Antibody side chains against a Desulfovibrio phage tail assembly chaperone-like protein

A tryptophan marks this site on the Desulfovibrio phage tail assembly chaperone-like domain-containing protein. It lies in a loop beside alanine-rich helical surface, just past a run of glycines and aspartates. All structures and binding outcomes here were computed, not measured.

Target: MAARASRLRAARDALLAATDKFMLADYPISSAELVEVKSYRQMLRDLPAQEGAPFDGGGDDTPWPAIPQL

Starting antibody Fv: VH: QVQLQQSGADLVRPGASVKLSCTASGFTFTNYPMHWVKQRPEQGLEWIGRIIPKTGKTKYAPKFQDKATLTADTSSNTAYLQLSSLTSEDTAVYYCGRGNILASWGQGTTLTVSS VL: DIVMTQSQKLMSTSVGDRVSITCKASQIVGLLVAWYQQKPGQSPKPLIYLTTFRHTGVPDRFTGSGSGTDFTLTINNVQSDDLADYFCLQLFYGSNTFGAGTKLELK

Computed backbone of the complex, before any changes:
Amino acid sequence: MAARASRLRAARDALLAATDKFMLADYPISSAELVEVKSYRQMLRDLPAQEGAPFDGGGDDTPWPAIPQL
Amino acid sequence: QVQLQQSGADLVRPGASVKLSCTASGFTFTNYPMHWVKQRPEQGLEWIGRIIPKTGKTKYAPKFQDKATLTADTSSNTAYLQLSSLTSEDTAVYYCGRGNILASWGQGTTLTVSS
Amino acid sequence: DIVMTQSQKLMSTSVGDRVSITCKASQIVGLLVAWYQQKPGQSPKPLIYLTTFRHTGVPDRFTGSGSGTDFTLTINNVQSDDLADYFCLQLFYGSNTFGAGTKLELK
């Protein structure tokens, strides 16, 4: 339980980090795309608190939100 | 048990179109994106794109934007890859895969494009 | 697109050895790297995701490491069952690219 929760948070944080550049004020991204990225990031932040967490600890059975189409 | 069962081998002529299938079982189909990957011996593995079955939203690698069309039928738990205007360069094994981390793969479908 | 370079196409080894397979990205990709094993006539089998996380059922003699542009799959105490092709995958936002692969064979 605790080990799987730690793994889930680590995996989630890696996915957040992959999108950090789109949060920069001068990054060239459309308003519609930015909304999608913000929604994705929020679903990632909420995932460890979802019912059923920590799932399989960030593996294949973890219900990862789909990466936004940009 | 997660299972992705792909359609059988196909032999087609240049200029035709083909639609390959990947039928999912053992999980909730609409909860996971579905990916397609092309494999040729000299070219290795190439990601074609993915579809979100719940919404139908797609993303394609630029190389496949005008070649491939991804669809999904949530009533039959089946993802499809349509390839158009076939040439010999389309001869390959095609895999479907489940999820963002691409950990579950189908058995592959061999497509041969020959005159 | 991001290019993933596996500089060794073929590595010869013996049972019991420690081998390291490298993958270099053409730009920084963070921790979004996965490793796969493939044997002839089979689908790729997942080994590692997010640089260091082993998939369920993968022996702990398989370890992943790296950061930035440089990533490594290490196989300790190589077994005959480990003789296969190995390739990396970067899972960058909106892009997925594979390395060309490294074949591990017995001396």

H: and L: mark the antibody's heavy and light chains, each numbered sequentially, and unprefixed residues belong to the target. Each round was built on the running best and compared with it.

Round 1 changed H:isoleucine 52 to leucine and L:phenylalanine 53 to glycine, and the design was predicted to bind worse. H:Leu52 still touched Ala66, but glycine gave up the CDR-L2 ring's packing on Arg7 and Ala10, and nearby hydrogen bonds to Arg7 and Gly58 disappeared. The missing ring was the likelier cause.

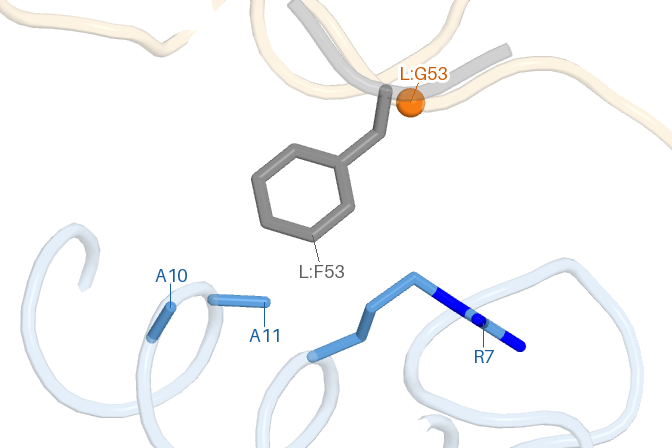
L:Phe53 to glycine near Arg7, Ala10 and Ala11, with the old side chain gray, the new orange and target residues blue. Each close-up shows one of several predicted models, with close polar atoms joined by dashes; the text counts only contacts that most of the models share.

In round 2, L:tyrosine 93 to phenylalanine was predicted to be neutral. This CDR-L3 ring stayed against Phe22 and Leu70 while leaving Thr19, Ile67 and Pro68, so the hydroxyl seemed dispensable at this stage.

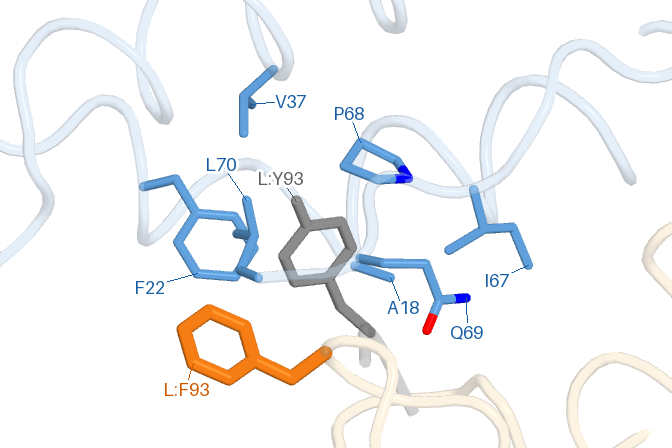
L:Tyr93 to phenylalanine near Phe22, Ile67 and Leu70.

Round 3 combined H:asparagine 100 to glutamine, H:serine 104 to histidine and L:phenylalanine 53 to glutamate, which was predicted to be severely damaging. The original residues had hydrogen-bonded to Pro65 and Asp60 and covered Arg7 and Ala10, respectively. The variant could not be placed reliably on the target, leaving no new contacts to interpret.

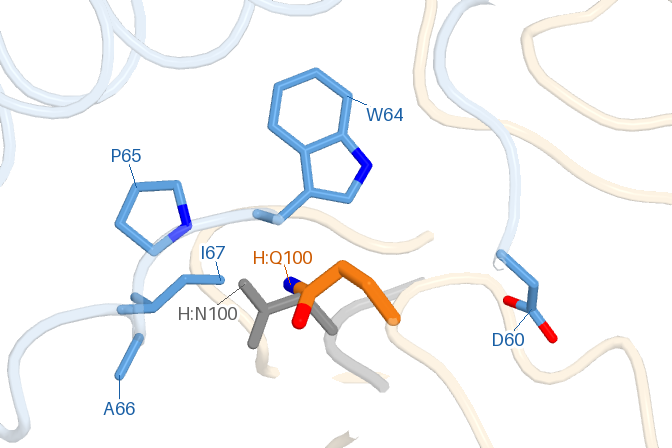
H:Asn100 to glutamine near Trp64, Pro65 and Ile67.

With H:tyrosine 32 to arginine, H:arginine 98 to leucine and L:phenylalanine 53 to leucine in round 4, the modelled interaction got weaker. H:Arg32 formed a salt bridge to Asp61, but H:Leu98 could not reproduce the old ones to Asp60 and Asp61. L:Leu53 lost hold of the helix, and the antibody shifted. Relocating the positive charge apparently could not cover these losses.

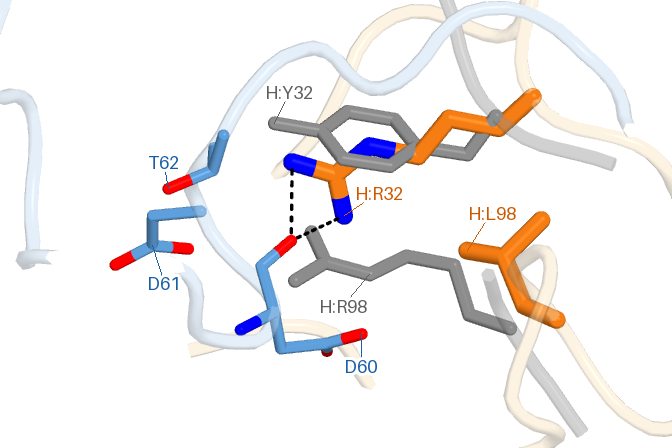
H:Tyr32 to arginine and H:Arg98 to leucine near Asp60 and Asp61.

Round 5 tried H:serine 104 to histidine alone, and it was predicted to be tolerated, with no clear gain. Histidine kept the hydrogen bond to Asp60 and also leaned against it. By itself, it therefore seemed unlikely to explain round 3.

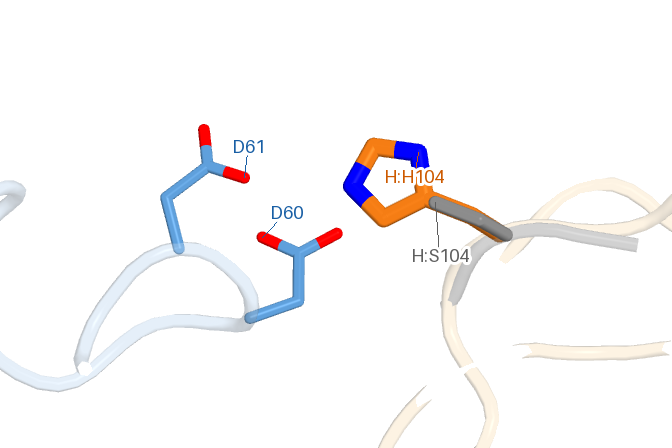
H:Ser104 to histidine near Asp60 and Asp61.

In round 6, H:threonine 58 to proline and H:isoleucine 101 to leucine left predicted binding about the same. Proline removed a backbone hydrogen bond to Gln69, while H:Leu101 in CDR-H3 kept Gly59 and traded Asp60 for Trp64. Gains and losses may have balanced.

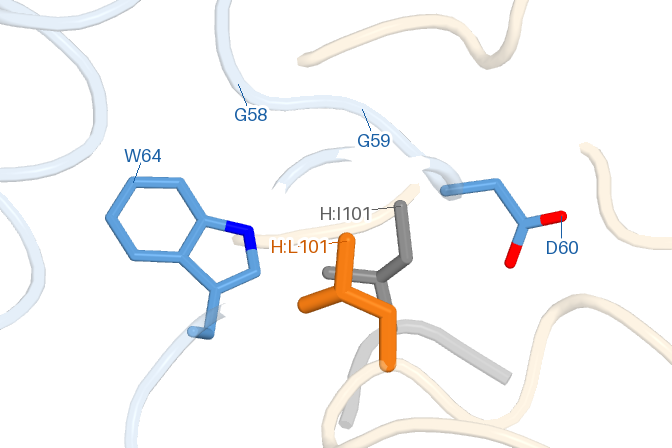
H:Ile101 to leucine near Gly59, Asp60 and Trp64.

Round 7 paired L:leucine 50 to glutamine with L:glycine 94 to glutamate, and was expected to reduce affinity greatly. L:Gln50 kept the packing on Ala11 and added a bond to its backbone, while L:Glu94 only grazed Leu70. These contacts did not explain the drop, though polar groups beside greasy surfaces can be costly to strip of water.

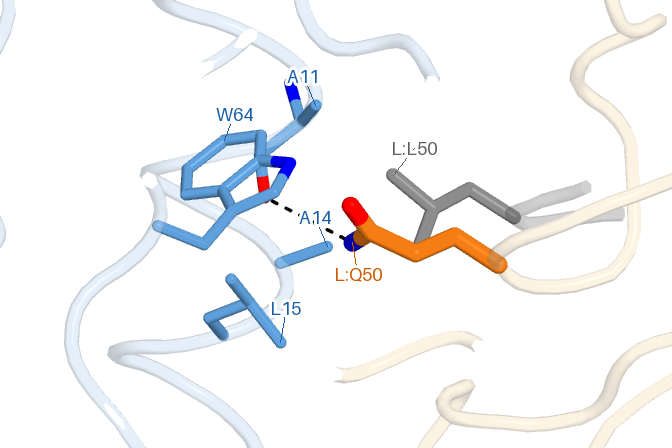
L:Leu50 to glutamine near Ala11, Ala14 and Leu15.

In round 8, H:asparagine 100 to threonine was predicted to be advantageous, and it entered the running best. Like asparagine, threonine bonded to the Pro65 backbone and touched Ile67, but it also packed on Trp64 and bonded to that backbone. Its compact pairing of hydroxyl and methyl probably suited a spot mixing exposed backbone with hydrophobic side chains.

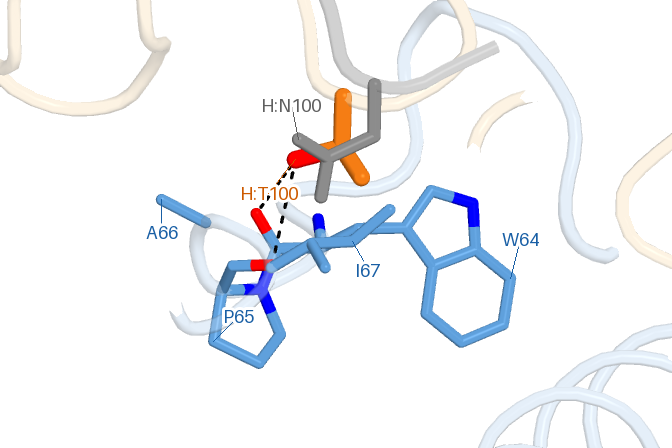
H:Asn100 to threonine near Trp64, Pro65 and Ile67.

Round 9 changed H:asparagine 31 to aspartate, H:isoleucine 101 to phenylalanine and L:glycine 94 to serine; the modelled interaction got stronger, and all three were carried forward. H:Asp31 and L:Ser94 made only glancing contact, like their predecessors. H:Phe101 reached beyond Gly59 and Asp60 to Leu15 and Trp64, bridging helix and loop. The backbone from H:Thr100 through H:Ala103 now hydrogen-bonded to Asp60, which lost its salt bridge to H:Arg98. The ring looked the likeliest contributor, although this round could not isolate it.

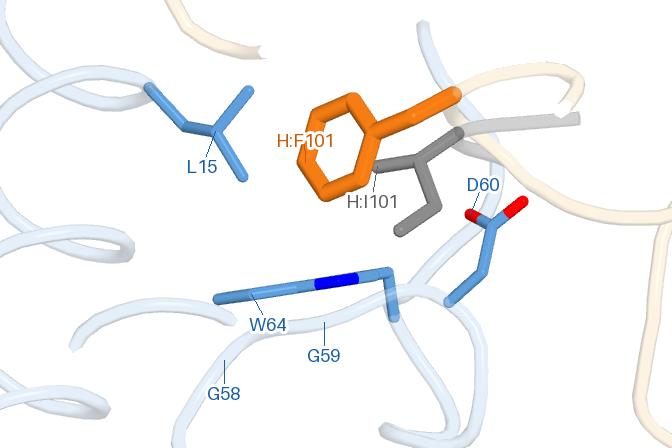
H:Ile101 to phenylalanine near Leu15, Asp60 and Trp64.

For round 10, H:leucine 102 to proline, H:alanine 103 to leucine and L:serine 95 to proline were together predicted to be deleterious. H:Leu103 kept alanine's contacts, and L:Pro95, like serine, had no lasting partner. H:Pro102, lacking an amide hydrogen, lost the backbone bond to Asp60, and H:Phe101 left Leu15. A disturbed grip on the aspartate was a plausible explanation.

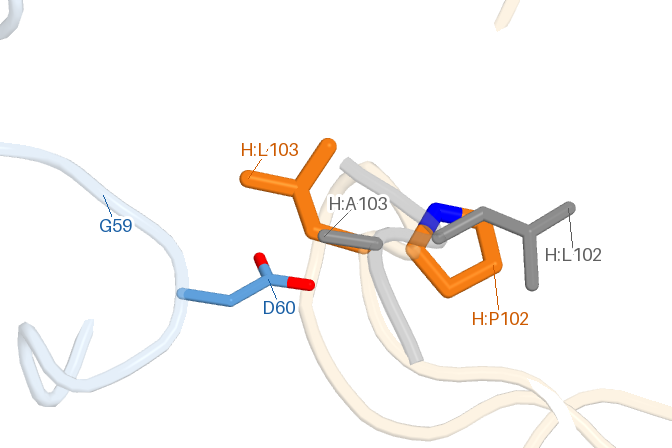
H:Ala103 to leucine and H:Leu102 to proline near Gly59 and Asp60.

Round 11 joined H:alanine 103 to leucine with L:phenylalanine 92 to leucine, and the pair was predicted to be neutral. H:Leu103 again held Asp60, whereas L:Leu92 gave up the ring's packing on Ala18, Thr19 and Ile67. Either that packing mattered little or something compensated.

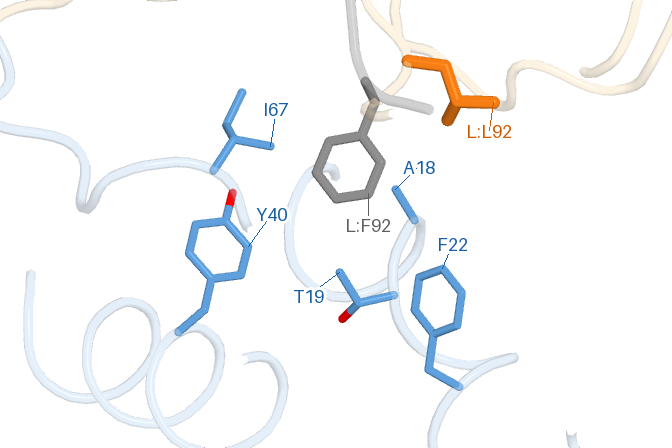
L:Phe92 to leucine near Ala18, Thr19 and Ile67.

After H:lysine 57 to arginine and L:tyrosine 93 to histidine in round 12, the design was predicted to bind worse. H:Arg57 gained a salt bridge to Glu36. L:His93, however, lost tyrosine's bond to the Ala18 backbone and its packing on Lys21, and merely brushed Phe22. Since phenylalanine had been tolerated earlier, this position seemed to prefer a larger, more hydrophobic ring.

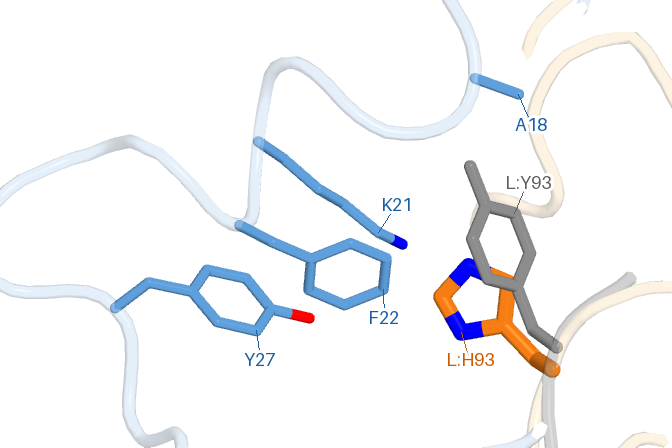
L:Tyr93 to histidine near Ala18, Lys21 and Phe22.

Round 13 made L:phenylalanine 92 to leucine on its own, which was predicted to be damaging. Contact with Ala18, Thr19 and Ile67 again vanished, presumably because leucine lacked the ring's reach. This suggested that H:Leu103 had offset the loss in round 11.

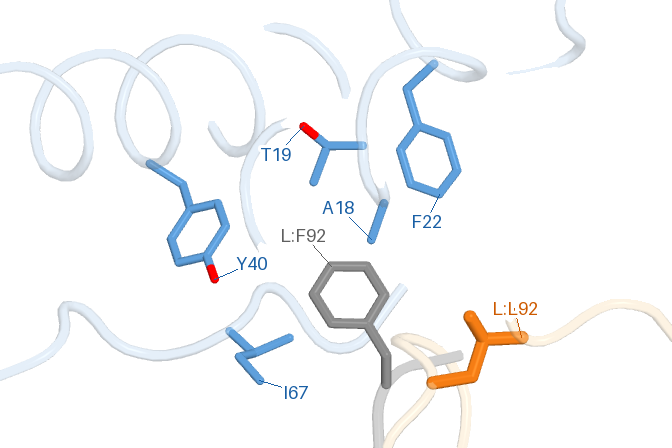
L:Phe92 to leucine near Ala18, Thr19 and Ile67.

In round 14, returning H:phenylalanine 101 to isoleucine was expected to reduce affinity. Isoleucine touched only Gly59, abandoning Leu15 and Trp64. The run of backbone bonds to Asp60 fell away too, and the restored H:Arg98 salt bridge did not make up for it. The ring thus appeared both to fill space and to hold CDR-H3 around the aspartate.

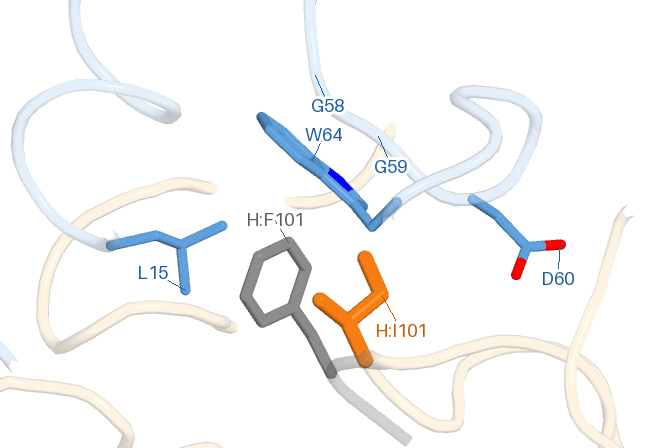
H:Phe101 to isoleucine near Leu15, Gly59, Asp60 and Trp64.

Round 15 combined H:alanine 103 to leucine with L:leucine 32 to valine; this was predicted to be beneficial, and both joined the running best. Each kept its partner, Asp60 for H:Leu103 and Leu15 for L:Val32 in CDR-L1. Meanwhile L:Phe92 gained Leu15 and Tyr40, and the L:Ser94 backbone bonded to Gln69. The smaller valine may have made room for the ring, but neither replacement was tested alone.

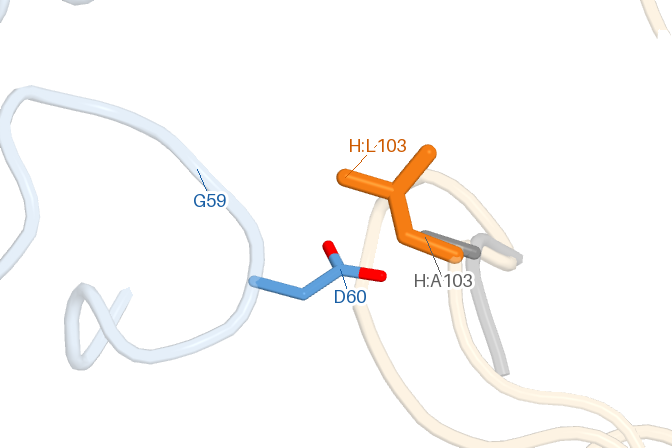
H:Ala103 to leucine near Gly59 and Asp60.

With H:glycine 99 to glutamate, L:leucine 31 to methionine and L:leucine 91 to methionine in round 16, the modelled interaction got much weaker. The antibody moved on the target, L:Met31 lost leucine's contact with Ala14, and H:Tyr32 let go of Asp61. L:Met91 remained marginal. Glycine had sat by Asp60, so a bulky acid there may have been repelled, though the three replacements were not separated.

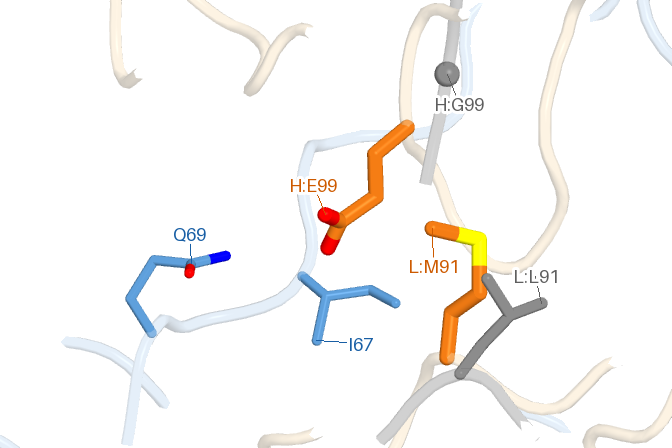
H:Gly99 to glutamate and L:Leu91 to methionine near Ile67 and Gln69, with the old binder laid onto the new pose.

The best design overall came from round 15 and was predicted to bind far better than the start, with a confidently modelled interface. It carried H:Asp31, H:Thr100, H:Phe101, H:Leu103, L:Val32 and L:Ser94.

Final Fv: VH: QVQLQQSGADLVRPGASVKLSCTASGFTFTDYPMHWVKQRPEQGLEWIGRIIPKTGKTKYAPKFQDKATLTADTSSNTAYLQLSSLTSEDTAVYYCGRGTFLLSWGQGTTLTVSS VL: DIVMTQSQKLMSTSVGDRVSITCKASQIVGLVVAWYQQKPGQSPKPLIYLTTFRHTGVPDRFTGSGSGTDFTLTINNVQSDDLADYFCLQLFYSSNTFGAGTKLELK

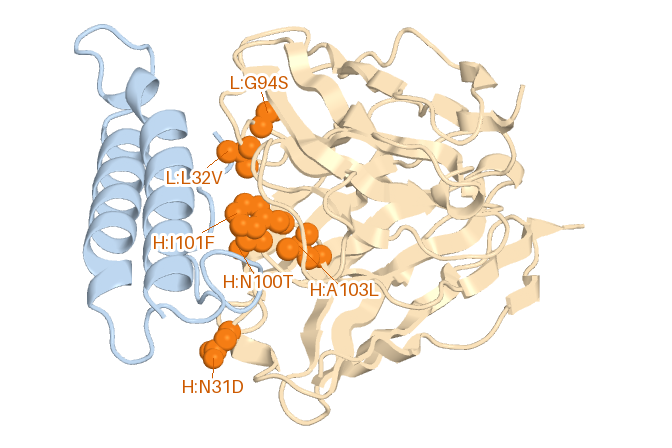
The final complex, with the target pale blue, the binder pale orange and side chains that differ from the start as orange spheres.

The predictions favored cradling Asp60 with the CDR-H3 backbone, with H:Arg98 and H:Tyr32 beside Asp61. They favored a compact, hydroxyl-bearing H:Thr100 against Trp64 and Ile67, and an aromatic H:Phe101 spanning Leu15 and Trp64. The helical face suited hydrophobic cover: L:Phe53 over Arg7 and Ala10, L:Leu50 on Ala11, L:Phe92 across Ala18 and Thr19, and tyrosine or phenylalanine at L:93 against Phe22. They disfavored shrinking these rings, and added salt bridges did not rescue designs that lost packing. On the less certain evidence of combined replacements, they also argued against proline at H:102, glutamine at L:50 and glutamate at H:99, L:53 or L:94.